Researcher: The target is a 2'-5' RNA ligase family protein from Spirosomataceae, or possibly one domain of it: MAGVDFGQTDLFGAVPVRCEYYPVLLPDEAGLTEIADIYRLLTDLGVKPSQLTKLSHVSIDGVVCPENDERVTMAIRNFLSTQQPLLIEFSELGYFPGRGGLTLKLGIANSEAIKDFNKEFMTAIGGKVTKLPDLHLTLARYVSSEIWDKMKDTEINLRHCLCSSVAIYKKEYKAKGAYQVSGKVNFGETNF

The starting nanobody, numbered sequentially along its chain, is: EVQLVESGGGTVQPGGSLRLSCEVSGTTFGIDQLGWDRQAPGKQRELVATIIIRRIPYYADSVKGRFAISRDKDKNTVYLEMNNLKPEDTAVYYCDVSQPDIFGDGPIHSWGQGTQVTVSS

The predicted pose of the binder on its target:
């Protein structure tokens, strides 16, 4: 069947494939400007552009459901239209160990507020709430221990930012390959 | 997908100048690095310049002070102003877009068809 449902084979004809829809919190423009100062420091120390995070974000939970980009985006838009931009308070610079080097990150000091937001968000869109250990914003990957030794005591001026939008990443459930962008949704009131 | 169209290449004498343009179209959401690579005959492709996080120019050591990268804020167009060109700058120049893989470590690059820059007396 070339895109035509076989209704008599199940409840709704052909069953739509299941997809992962994975929203990520995006800093506002002021936050990105502050993150850029950190990136300048890192590149001055020898970190290559290819090692820097390509989309600054904070990851939270998501939803696995039958494919319907418009329904998922609308559910996210409906929830976020009632929400003010989310305050992220950063803790110290740190790292996760990784294959080929360290993953530098900023920890999140107000993680309980983000987890509370995540619970409401996932409830609104039918997502699964997880524990969200180690909420963070990744800065760079494959960083040498020598660069970390120079960075670890460096004063970072970025203490907080507002996340004012969500990017929606999508992948067919259990498929290989990269997530694709399926949408972006702003926080707060959206006029007609 | 992302489509990249380079223009502005040509032949100049040493010390001359050229301005390259790259128009980026298609699905461009989430692109935070946009810049230029080059490949000279018999050599590996190398980074020339890129704009990191839509804000910070970054240059290879070989072109610092001679090349300037800029981006049109209202359009998805990136420019490379090349001054004081040297024979060593002869190469095919490619517009380069890095797309994020939020769960992976490696960027997914897209390149255009390239534009030839030749510096010869």

Modeller: All structures and binding effects here are computed predictions, and none is measured.

Researcher: What do the binder mutations F29->L in CDR1 and I52->L in CDR2 do?

Modeller: They are expected to reduce affinity sharply, with no reliable binding pose. In the starting design, binder F29 rests against target L26, A167, V181 and K184, and binder I52 against Y39, P49 and L52. Both replacements remain hydrophobic, so shape may matter, but their effects cannot be separated.

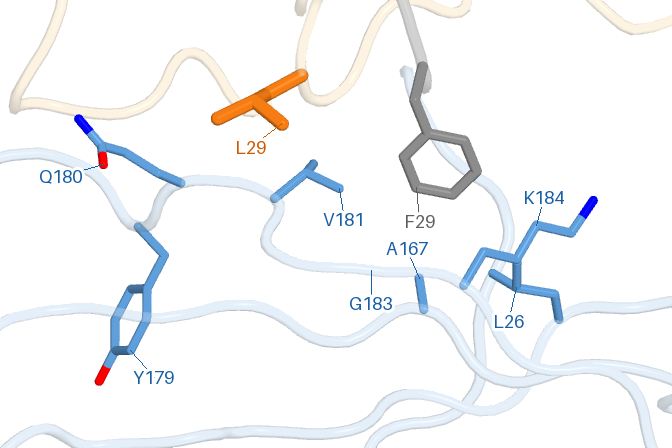
F29->L near target L26, A167 and V181, with the old side chain gray, the new one orange and target residues blue. Dashes in these pictures mark polar contacts in a single prediction; a bond that most other predictions lack is treated as absent in the text.

Researcher: What about F29->S with F103->L in CDR3?

Modeller: Affinity is expected to fall steeply, and the complex is uncertain. Serine offers little to the largely nonpolar patch around target V181, while leucine may be too short to replace binder F103 against target Y22 and Y179. The starting sequence remains the working design.

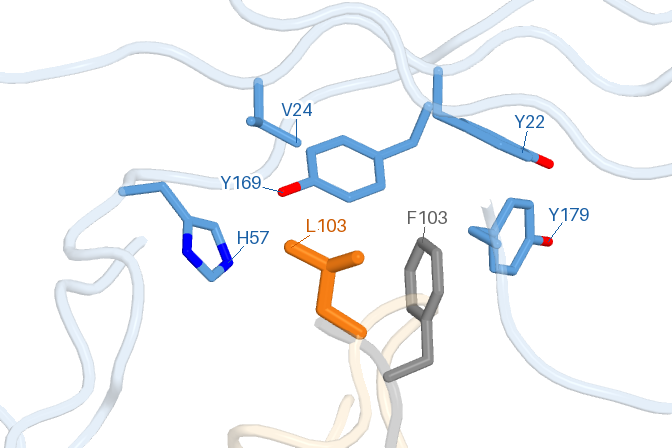
F103->L beside target Y22, Y169 and Y179.

Researcher: And S98->K with P107->G, both in CDR3?

Modeller: This pair is expected to reduce affinity greatly, without a dependable pose. Binder S98 contacts target K54, which binder P107 only grazes. A lysine could repel K54, and glycine could loosen the loop.

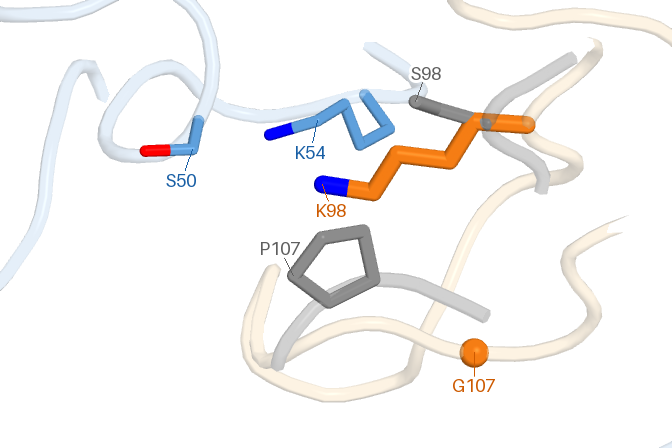
S98->K and P107->G near target S50 and K54.

Researcher: How does G30->N in CDR1 fare with I56->V in CDR2?

Modeller: A large drop in affinity is expected, and the binder's placement is unresolved. Binder G30 just brushes target K54 and L55, while binder I56 lies on helix residues A36 and R40. Valine may cover less of that helix, though asparagine could also be responsible.

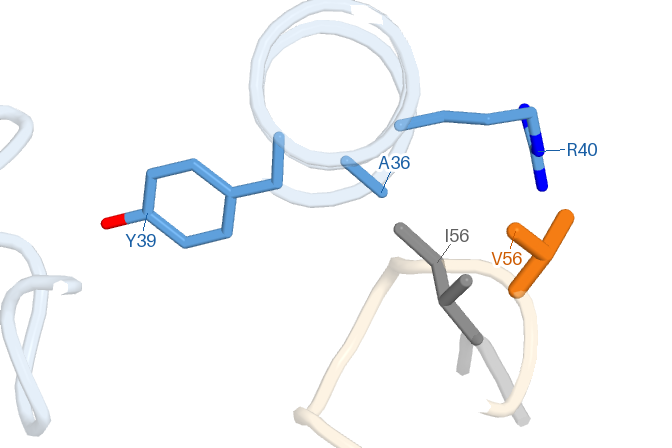
I56->V beside target A36, Y39 and R40.

Researcher: Suppose we take D32->H in CDR1 and D105->R in CDR3?

Modeller: That is expected to reduce affinity heavily, again with no trustworthy pose. Binder D32 sits against target K54, and binder D105 forms a salt bridge with target R141. Both acids disappear, and the new arginine might repel R141.

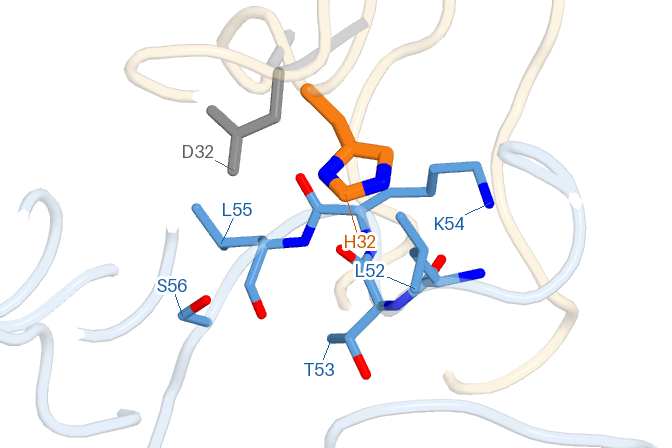
D32->H near target K54, L55 and S56.

Researcher: What happens with I56->F and D105->G?

Modeller: Together they are expected to enhance affinity, and this becomes the working design. Binder F56 keeps target A36 and R40 and adds Y39, plausibly because its ring covers more of the helix. Binder G105 makes no lasting contact, so the bridge from this position to R141 appears dispensable. Binder framework residue L47 also gains target P49, and binder P100 gains Y169. Neither mutation can take sole credit.

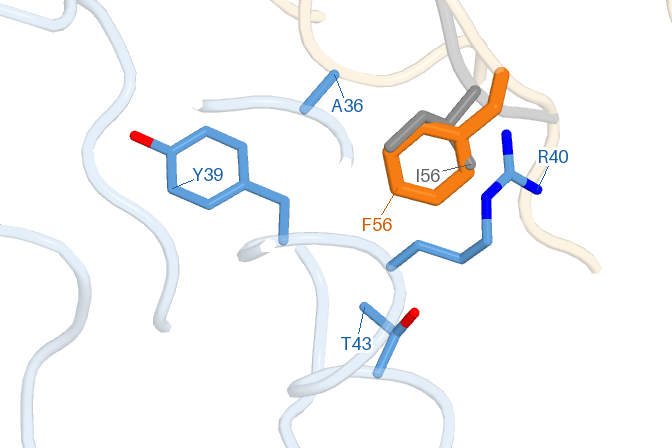
I56->F with target A36, Y39, R40 and T43.

Researcher: From there, what about F56->Y and Y58->K in CDR2?

Modeller: Expected affinity drops sharply, and no convincing pose emerges. Binder F56's ring on the target helix acquires a hydroxyl, while binder Y58's ring on target T43 and P49 gives way to a flexible, charged chain. Either could disturb the packing.

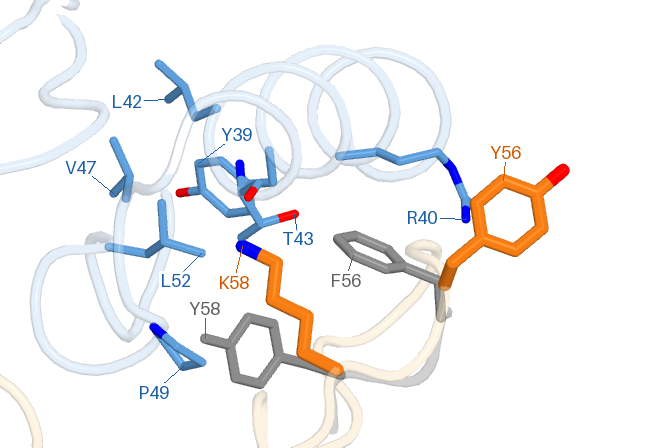
F56->Y and Y58->K near target Y39, R40, T43 and P49.

Researcher: And T50->H in CDR2 with F103->L?

Modeller: These are expected to reduce affinity substantially, leaving the pose in doubt. Histidine may crowd target P49, which binder T50 touches. Leucine again replaces the ring against target Y22 and Y179, but a second mutation once more obscures its effect.

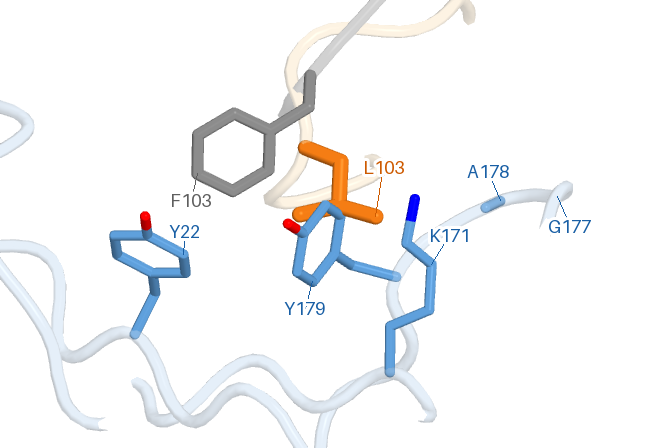
F103->L near target Y22, A178 and Y179.

Researcher: How about F29->L with F103->R?

Modeller: This combination is expected to enhance affinity, and both mutations enter the working design. Binder L29 keeps target V181 and K184, loses L26 and A167, and adds G183. Binder R103 retains Y22 and Y179, perhaps because its long chain and flat, charged tip suit aromatic rings. These contacts do not clearly explain the gain. Leucine is evidently acceptable at binder position 29 here, which casts some suspicion on I52->L in the first design.

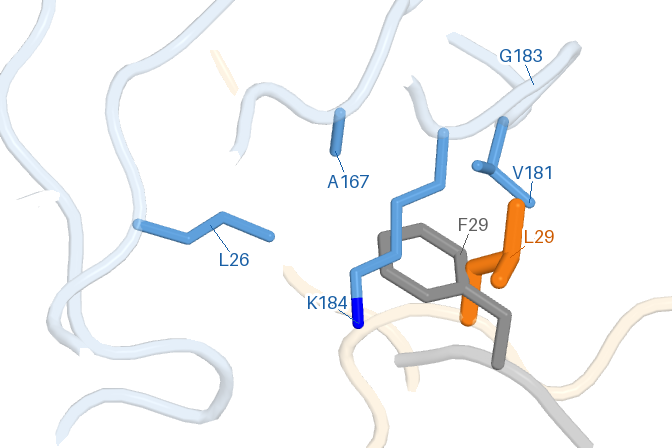
F29->L beside target V181, G183 and K184.

Researcher: What follows from F56->G and the reversion R103->F?

Modeller: They are expected to reduce affinity severely, with no reliable complex. Glycine removes the side chain covering target A36, Y39 and R40. That seems the likelier cause, since binder F103 fits against Y22 and Y179 in earlier designs, although those have F29 rather than L29.

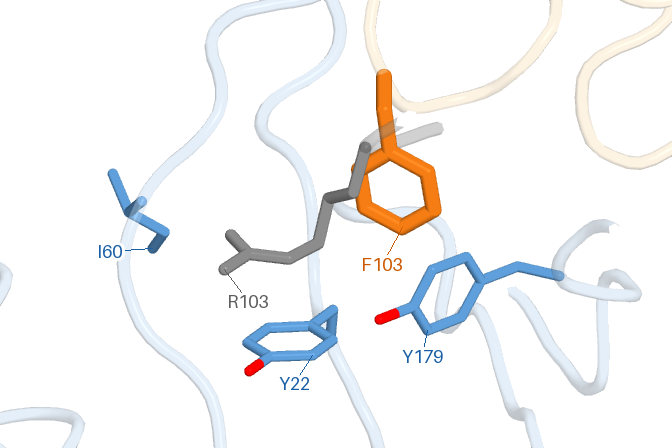
R103->F with target Y22, I60 and Y179.

Researcher: And I52->D with F56->V?

Modeller: Affinity is expected to be far lower, and the pose is unresolved. Aspartate would put a charge into the hydrophobic patch of target Y39, P49 and L52, probably a costly place to shed water. Valine also offers the neighbouring helix less surface than phenylalanine.

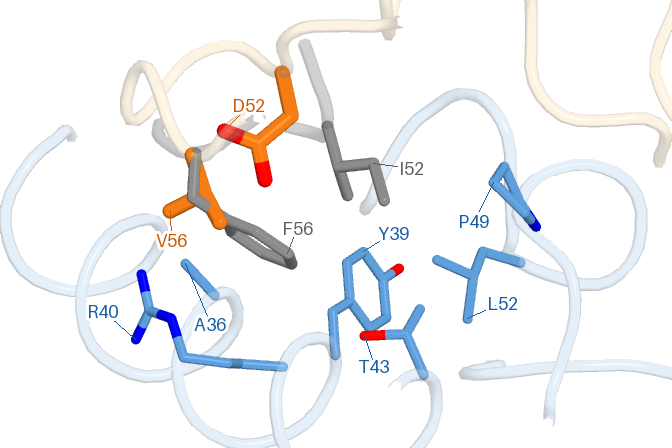
I52->D and F56->V near target A36, Y39, P49 and L52.

Researcher: What do R55->N and Y58->L do in CDR2?

Modeller: They are expected to reduce affinity greatly. Binder R55 forms a salt bridge with target E29, hydrogen bonds to its backbone and to T33, and lies across L32, T33 and A36. The shorter asparagine keeps only L32, adding a hydrogen bond to that backbone. Binder L58 holds target P49 but loses T43.

The pose also shifts. Binder I52 and I53 reach target K54, but binder D32 loses K54 and S56, and binder R54 approaches the like-charged target K184.

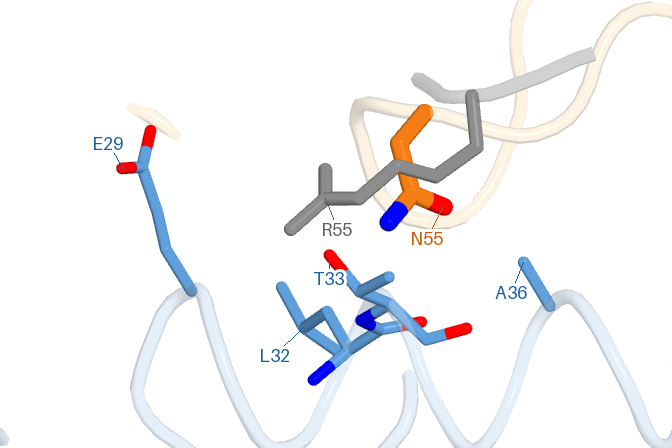
R55->N beside target E29, L32, T33 and A36.

Researcher: What about G30->D with P107->T?

Modeller: The pair is expected to enhance affinity, giving a new working design. The local contacts hardly explain it: binder D30, replacing a glycine that skims target K54 and L55, sits near the like-charged target E29, and binder T107 only brushes A178, where proline has no steady contact.

The benefit may be indirect. Binder L29 gains target A167, and binder G105 forms a backbone hydrogen bond with A178, though binder D32 loses one with K54.

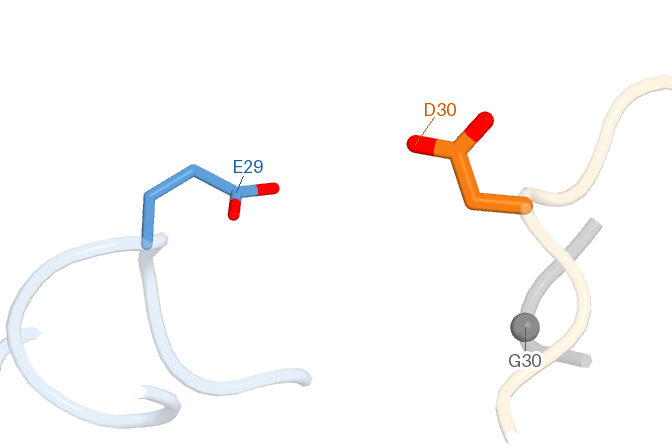
G30->D near target E29.

Researcher: How does R55->N fare alongside I102->L in CDR3?

Modeller: A large reduction in affinity is expected. Binder N55 loses the bonds to target E29 and T33 and scarcely reaches the helix. Binder L102 keeps isoleucine's contacts with target V24, H57, Y169 and Y179 and adds Y22, so losing arginine looks the likelier cause. Binder D30 gains a salt bridge with target K184, but binder L29 loses A167 and binder D32 loses its packing on K54.

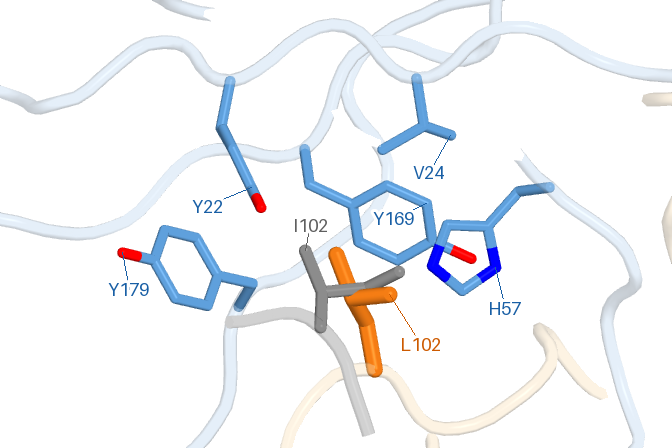
I102->L among target Y22, V24, H57, Y169 and Y179.

Researcher: And Q33->E in CDR1 with R55->Y?

Modeller: These are expected to reduce affinity, though less drastically. Binder E33 keeps target K54 but loses P49; unlike glutamine, charged glutamate cannot donate a hydrogen bond to that backbone. Binder Y55 hydrogen bonds to target E29 and touches L32 and T33, but lacks the salt bridge. The pose shifts, again pairing binder D30 with target K184 while binder L29 loses A167 and binder D32 its packing on K54.

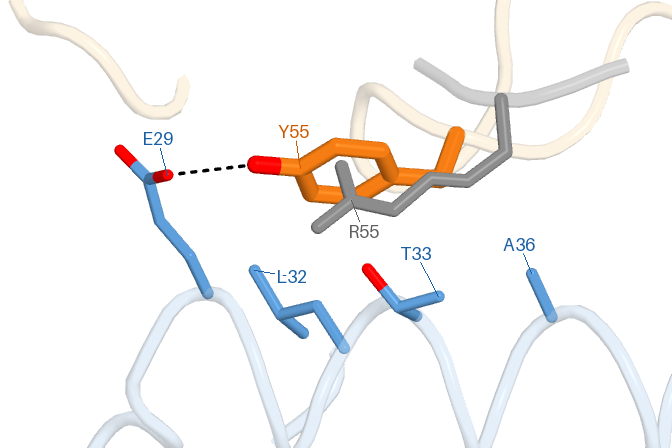
R55->Y with target E29, L32, T33 and A36.

Researcher: Which design is best overall?

Modeller: The one carrying F29->L, G30->D, I56->F, F103->R, D105->G and P107->T. It has a confidently modelled interface and is expected to bind far more strongly than the start: EVQLVESGGGTVQPGGSLRLSCEVSGTTLDIDQLGWDRQAPGKQRELVATIIIRRFPYYADSVKGRFAISRDKDKNTVYLEMNNLKPEDTAVYYCDVSQPDIRGGGTIHSWGQGTQVTVSS

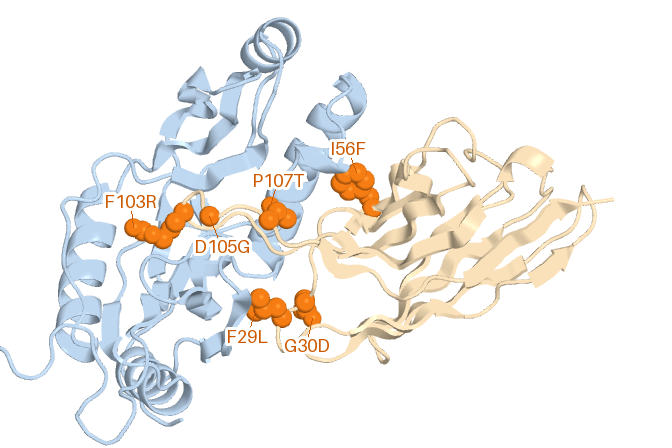
The whole final complex, with the target pale blue, the binder pale orange and changed side chains as orange spheres.

Researcher: What does this target want from a binder?

Modeller: The predictions favor hydrophobic CDR2 side chains along the target's L32 to R40 helix and around P49: binder I52, I53, F56 and Y58, supported by T50 and L47. They also favor binder R54 and R55 paired with target E29.

In CDR1, they favor a hydrophobic residue at 29 against target V181, D32 beside the K54 to S56 loop, and a hydrogen bond donor at 33 for the P49 backbone. In CDR3, binder P100 and I102 cover target Y169, a long or flat side chain at 103, preferably arginine here, meets Y22 and Y179, and D101 pairs with R141.

They disfavor shrinking binder position 56, replacing R55 or Y58, putting an acid at 52, and adding positive charge near target K54 or R141. Because every mutation comes paired with another, these preferences for individual positions remain inferences.